The target is a BolA/IbaG family iron-sulfur metabolism protein from Gammaproteobacteria.

Target sequence: MIDDLRQCVENAIAGAIVEVSGEGNRFELRVVSDAFDGLGRVKRQQAVYAAIREHIQSGAVHAVTIRALTPAEAE

Starting nanobody binder, numbered sequentially along its chain: EVQLVESGGGLVQAGGSLRLFCAASGFTLSGYNVAWLRQAPGKRREWVAMIFVDGTGEYADSVKDRFTISRDNAKNTVSLQMNSLKPEDTAIYFCAAAGPDIVVGIDDADHWGQGTQVTVSS

Predicted complex (target, then binder):
Amino acid sequence: MIDDLRQCVENAIAGAIVEVSGEGNRFELRVVSDAFDGLGRVKRQQAVYAAIREHIQSGAVHAVTIRALTPAEAE
Amino acid sequence: EVQLVESGGGLVQAGGSLRLFCAASGFTLSGYNVAWLRQAPGKRREWVAMIFVDGTGEYADSVKDRFTISRDNAKNTVSLQMNSLKPEDTAIYFCAAAGPDIVVGIDDADHWGQGTQVTVSS
């Protein structure tokens, strides 16, 4: 599951640095990408959600915390 | 006390419409992503729709273009407009709220309602 989530986000957000952690069916995604520049927090959530929507909709992931940062914010 | 309460369920003929409401008391919904879930007898709970804090809605493919999720922060409610209802939409519908950085799946939300029954007859 962790590798699947990381792969989905990496495939959808080119050049993103993706860290996935979690236990059971709950996960945290830390995503660092230039793609978030100029986007507010909720729009960043939506971009990451789009990468994993099948996992959310199927019930494979029960909840996910999304931390979406630009490289400058991650320093 | 902190609560979510669903309302608006009922019996409707196929092709009909219903509007569900999710009302919060004891906390403010405006800071939460809110999801609608449903569960039919003998089936797994199904994700239906979610509304982000900014009012953007997302939908399961099975309900896309028929259901519309919206929020009214002044009334501290989220609603689900259900059009073109099918017998397959028959279920108990639950609303769930999670914190501002959490996308709600089928479980593990901060707050849950007890559900409202929707029955769609042929």

All structures and binding effects here are computed by a model rather than measured.

What happens if we edit the binder's Asn33 to Arg, in CDR1?

Prediction: The edit is computed to be unfavorable. Asn33 hydrogen-bonds to target Gln45, and the longer arginine may not fit there, though the mutant has no reliable pose to check.

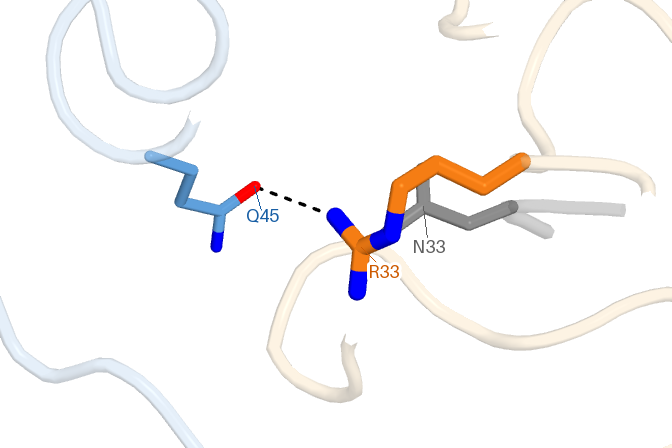
Asn33 to Arg near target Gln45, with the old side chain gray, the new one orange and the target blue. These views use one predicted model apiece and draw its polar contacts as dashes; the text goes by what most predictions agree on, which may be fewer bonds.

How about Asp54 to His, in CDR2 of the starting design?

Prediction: The mutant underperforms in silico. Asp54 touches target Val42, forms a salt bridge with Lys43 and hydrogen-bonds to Gln46. Histidine's placement is uncertain, but losing the negative charge beside that lysine is a plausible cost.

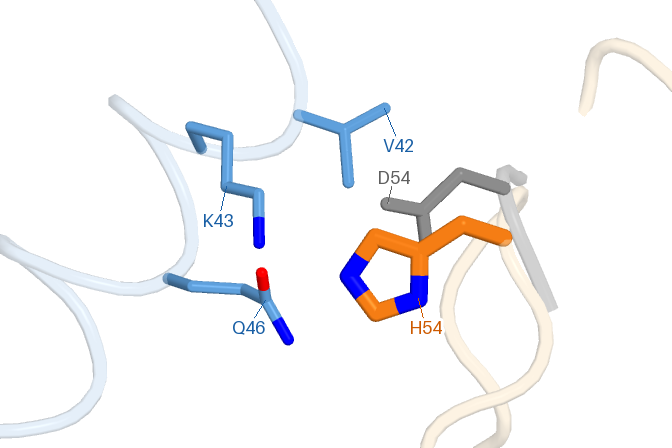
Asp54 to His, with target Val42, Lys43 and Gln46.

What if Asp54 to Arg comes with Val103 to Trp, in CDR3?

Prediction: Predicted affinity falls sharply. Arginine could repel target Lys43, and tryptophan could crowd the place valine fills against target Tyr49, Ile56 and Val64. With paired edits and no dependable pose, we cannot divide the blame.

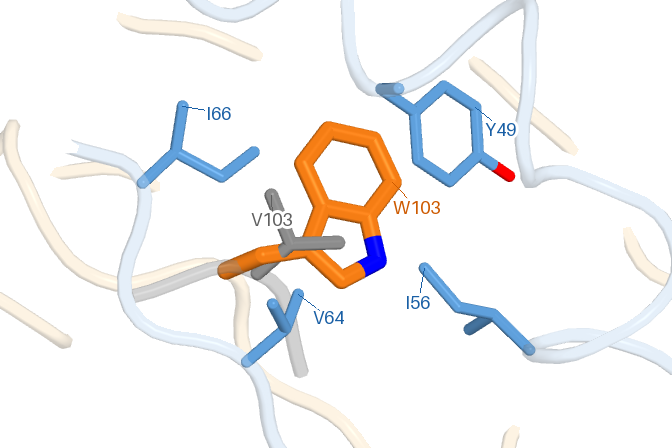
Val103 to Trp, with target Tyr49, Ile56, Val64 and Ile66.

What does Phe52 to Trp do in CDR2?

Prediction: It is predicted to stabilize the complex greatly, and this mutant becomes the running best. Both rings lie against target Val42, Gln45, Gln46 and Tyr49, so the larger indole probably covers the same helical patch more fully. The gain comes even though binder Asn33 and Pro100 lose hydrogen bonds to target Gln45, and binder Met50 leaves target Tyr49.

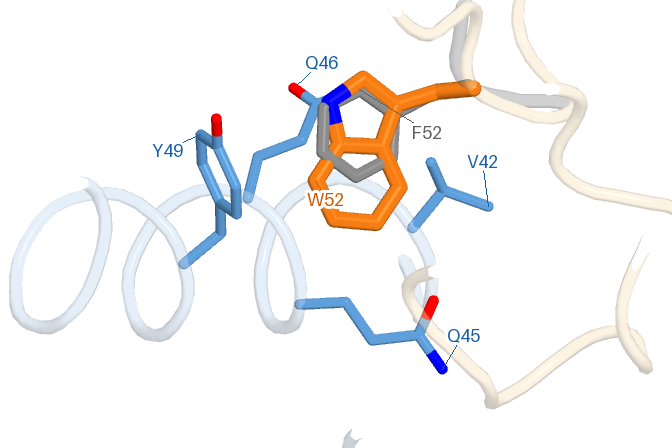
Phe52 to Trp, with target Val42, Gln45, Gln46 and Tyr49.

With Trp52 carried forward, how does Asp107 to Glu fare in CDR3?

Prediction: It underperforms the running best in silico. Either acid rests against target His62, but binder Asp108 loses its contact with that histidine, and binder Tyr59 its backbone hydrogen bond to target Arg53. The extra length may shift how the binder sits.

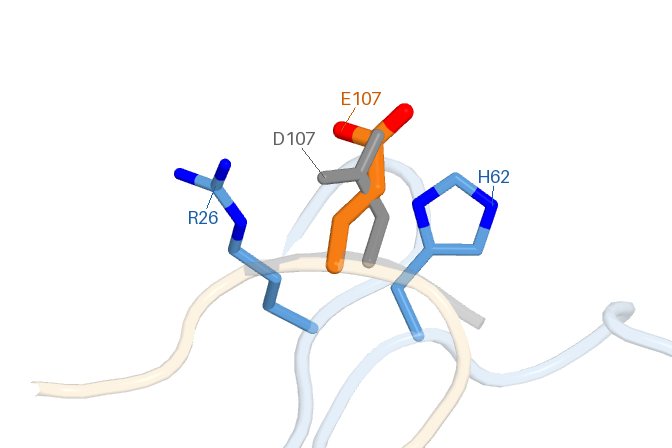
Asp107 to Glu, with target Arg26 and His62.

What follows from combining Trp52 to Gln with Asp101 to Leu, in CDR3?

Prediction: The pair is computed to be strongly unfavorable. Glutamine gives up the aromatic surface, and leucine cannot reproduce Asp101's salt bridge to target Arg41 or its hydrogen bond to Gln45. Either loss could matter, and the mutant cannot be placed with confidence.

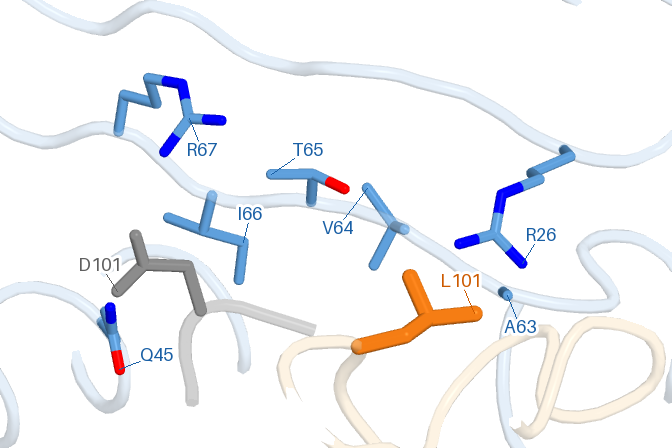
Asp101 to Leu, overlaid on the earlier design's pose near target Gln45, Thr65 and Ile66.

And Asp101 to Thr together with Ile106 to Tyr, both in CDR3?

Prediction: Predicted affinity falls. Threonine only grazes target Val64 and Thr65, losing aspartate's links to Arg41, Gln45 and the Ile66 backbone. Ile106 lies against target Gly59 and His62, whereas tyrosine finds no lasting partner. Binder Ile102 gains contacts with target Tyr49 and Val64, suggesting that the loop shifts without making up the loss.

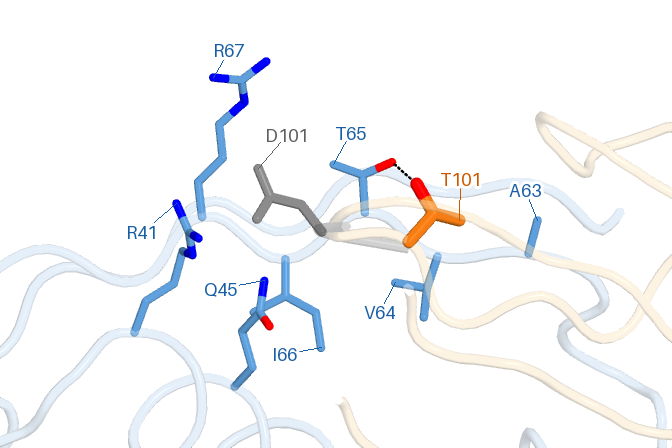
Asp101 to Thr, with target Arg41, Gln45, Val64, Thr65 and Ile66.

What about Asp101 to Trp alone?

Prediction: The edit is predicted to destabilize the complex. Tryptophan keeps the backbone hydrogen bond to target Ile66 and leans on Arg41, but the salt bridge and this position's bond to Gln45 disappear. Packing seems a poor substitute for charge here.

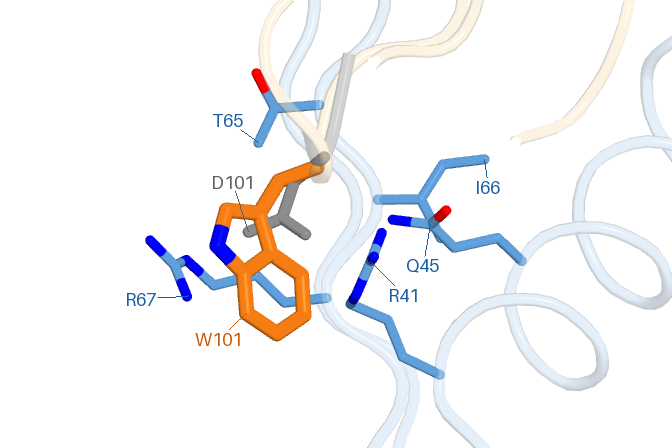
Asp101 to Trp, with target Arg41, Gln45 and Ile66.

Where does Val104 to Ile, in CDR3, take us?

Prediction: Predicted affinity rises, and Ile104 joins Trp52 in the running best. Both valine and isoleucine merely brush target Ile56 and His62, so the contacts do not explain the gain.

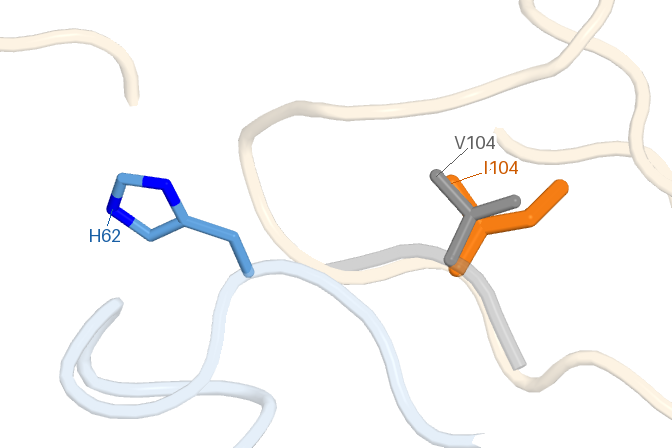
Val104 to Ile, beside target His62.

What happens with Thr56 to Asn in CDR2, plus Ile106 to Gln?

Prediction: The mutant underperforms in silico by a wide margin. Asn56 keeps threonine's contact with target Gln46 and adds a hydrogen bond. Gln106 stays against target Gly59 and His62, adding a backbone bond to the latter. These gains leave the result unexplained, although removing water from polar amides may cost more than the new bonds return.

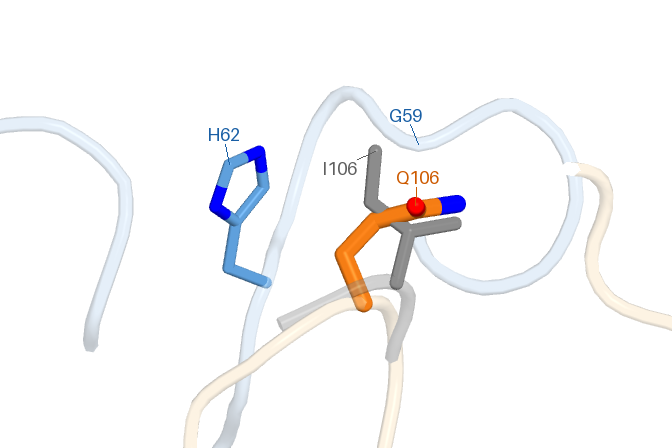
Ile106 to Gln, with target Gly59 and His62.

How does the running best respond to Val103 to Met?

Prediction: Predicted affinity falls steeply. Methionine keeps valine's contacts with target Tyr49, Val64 and Ile66 but loses Ile56. Binder Trp47 also leaves that isoleucine, binder Tyr59 loses its bond to target Gln57, and the salt bridge to target Arg53 passes from binder Asp61 to Glu58. Perhaps the longer side chain pushes this part of the interface apart.

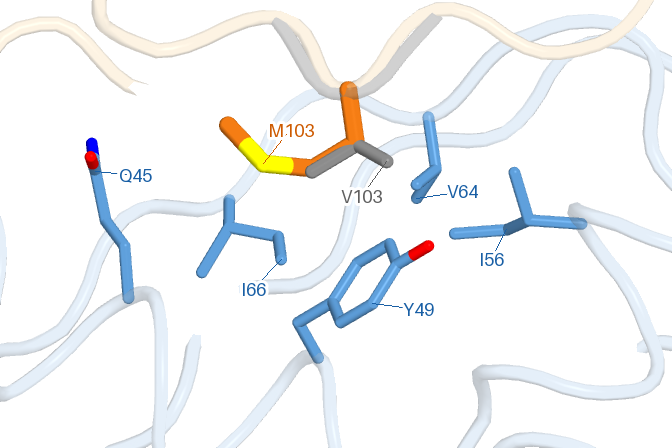
Val103 to Met, with target Tyr49, Ile56, Val64 and Ile66.

What comes of Val53 to Thr, in CDR2?

Prediction: The edit is computed to be roughly neutral and is not kept. Valine packs against target Val42, while the similarly sized threonine only skims Arg41 and Val42. That packing apparently contributes little.

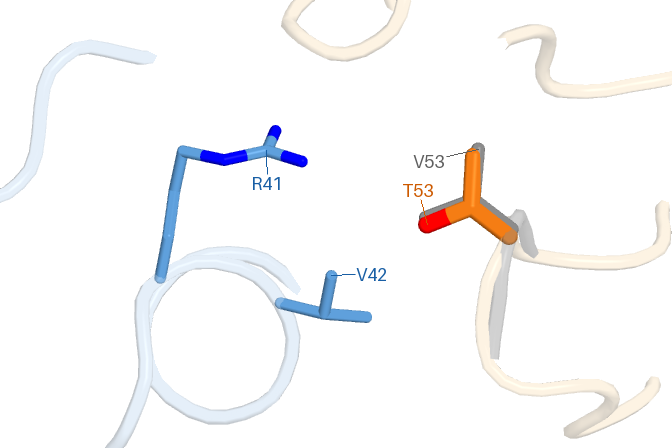
Val53 to Thr, with target Arg41 and Val42.

And if Val53 to Thr is paired with Ile102 to Thr, in CDR3?

Prediction: This mutant outperforms the running best in silico, and both edits are carried forward. Thr53 again makes only glancing contact. Ile102 scarcely reaches the target strand from Ala63 to Thr65, whereas Thr102 hydrogen-bonds to Thr65. Since Val53 to Thr alone changes little, the new hydroxyl at 102 is the likely source of the gain.

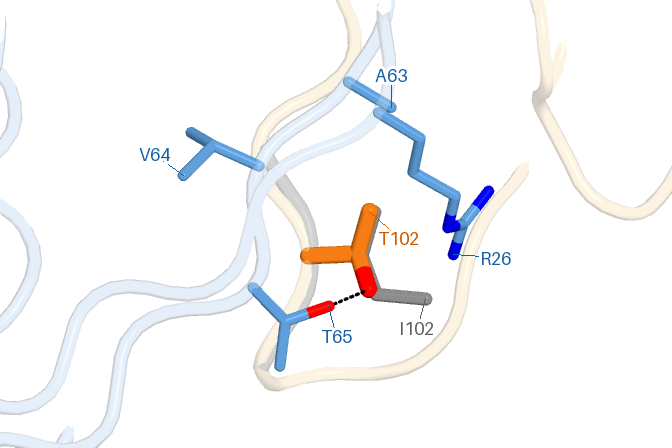
Ile102 to Thr, with target Arg26, Ala63, Val64 and Thr65.

What do Glu58 to Arg in CDR2 and Gly105 to Glu in CDR3 do together?

Prediction: They are predicted to destabilize the complex severely. Arg58 touches target Tyr49, as glutamate does. Glu105 gains a salt bridge to target Arg26 but loses glycine's backbone bond to His62, and binder Val103 stops packing against target Ile56 and Val64. A side chain at 105 may distort the loop, though the charge reversal at 58 could also contribute.

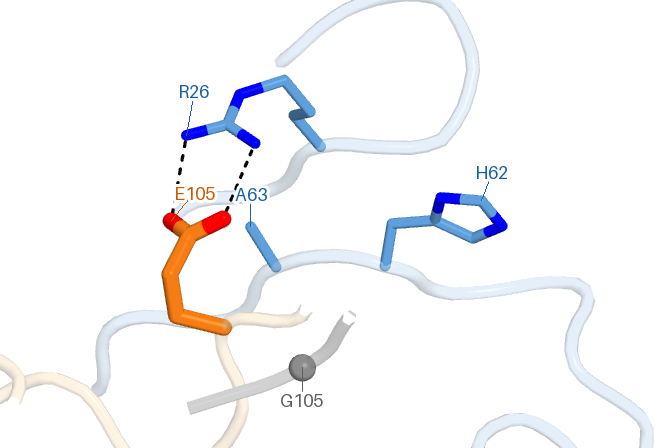
Gly105 to Glu near target Arg26, His62 and Ala63, with the old binder overlaid on the new pose.

What should we expect from Trp52 to Thr?

Prediction: The edit is computed to be highly unfavorable. No trustworthy pose emerges, but threonine is probably too small to span target Val42, Gln45, Gln46 and Tyr49 as tryptophan does. That reading also fits tryptophan's advantage over phenylalanine.

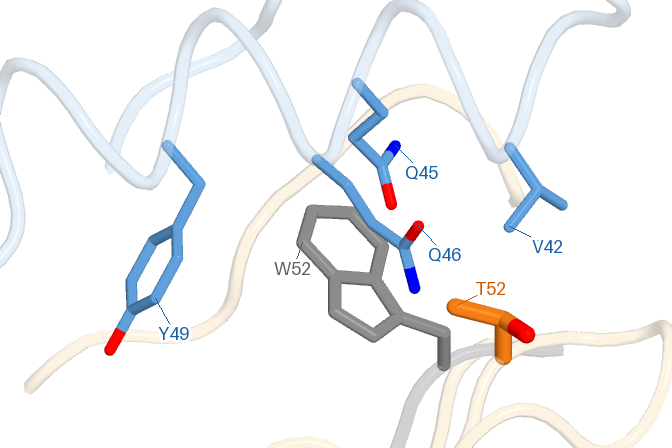
Trp52 to Thr, with target Val42, Gln45, Gln46 and Tyr49.

How does Asp101 to Tyr compare with the running best?

Prediction: It underperforms in silico. Tyrosine lies against target Arg41 and Arg67 and retains the backbone bond to Ile66, but gives up aspartate's salt bridge and its bond to Gln45. Binder Thr102 also loses its bond to target Thr65. As with the other replacements at 101, the missing carboxylate is a likely cause.

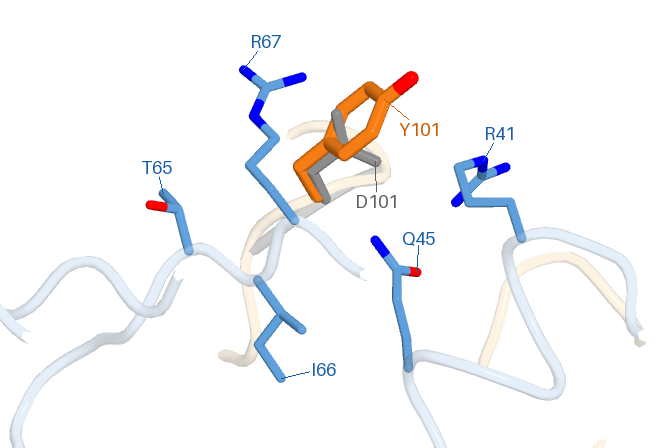
Asp101 to Tyr, with target Arg41, Gln45, Thr65, Ile66 and Arg67.

What if we make Glu58 to Asp along with Pro100 to Tyr, in CDR3?

Prediction: Predicted affinity falls. Asp58 stays against target Tyr49, adding hydrogen bonds to it and Gln57 and a salt bridge to Arg53. Tyr100 keeps proline's backbone bond to target Arg41, packs against it and bonds to Gln45. Binder Asp101, however, loses its links to that arginine and glutamine, which may outweigh the additions. Neither edit is tested alone.

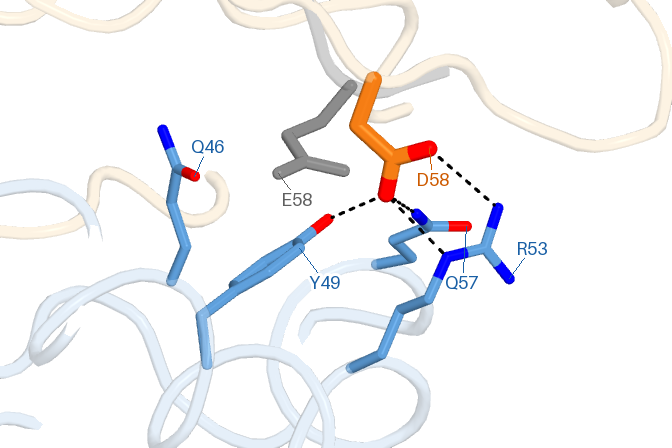
Glu58 to Asp, with target Gln46, Tyr49, Arg53 and Gln57.

The overall best carries Phe52 to Trp, Val53 to Thr, Ile102 to Thr and Val104 to Ile, and it far outperforms the starting design in silico.

Final sequence: EVQLVESGGGLVQAGGSLRLFCAASGFTLSGYNVAWLRQAPGKRREWVAMIWTDGTGEYADSVKDRFTISRDNAKNTVSLQMNSLKPEDTAIYFCAAAGPDTVIGIDDADHWGQGTQVTVSS

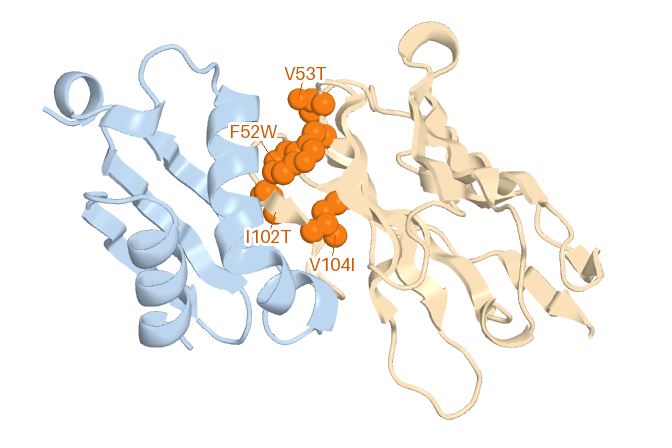
The final complex, with the target pale blue, the binder pale orange and side chains that differ from the start as orange spheres.

So what does this target want from a binder? The predictions favor a broad aromatic side chain at binder position 52, against the target helix bearing Val42 and Tyr49. They favor aspartates at 54 and 101, facing target Lys43 and Arg41 respectively, and a compact valine at 103 among target Tyr49, Ile56, Val64 and Ile66. In the preferred CDR3, Asp101, Val103 and Gly105 make backbone bonds with target Ile66, Val64 and His62, Thr102 offers a hydroxyl to target Thr65, and isoleucines occupy 104 and 106.

The predictions argue against shrinking residue 52, removing the acid at 54 or 101, and lengthening the side chain at 33, 103 or 107. They also discourage adding polar contacts for their own sake, since several mutants gain hydrogen bonds or salt bridges and still lose predicted affinity.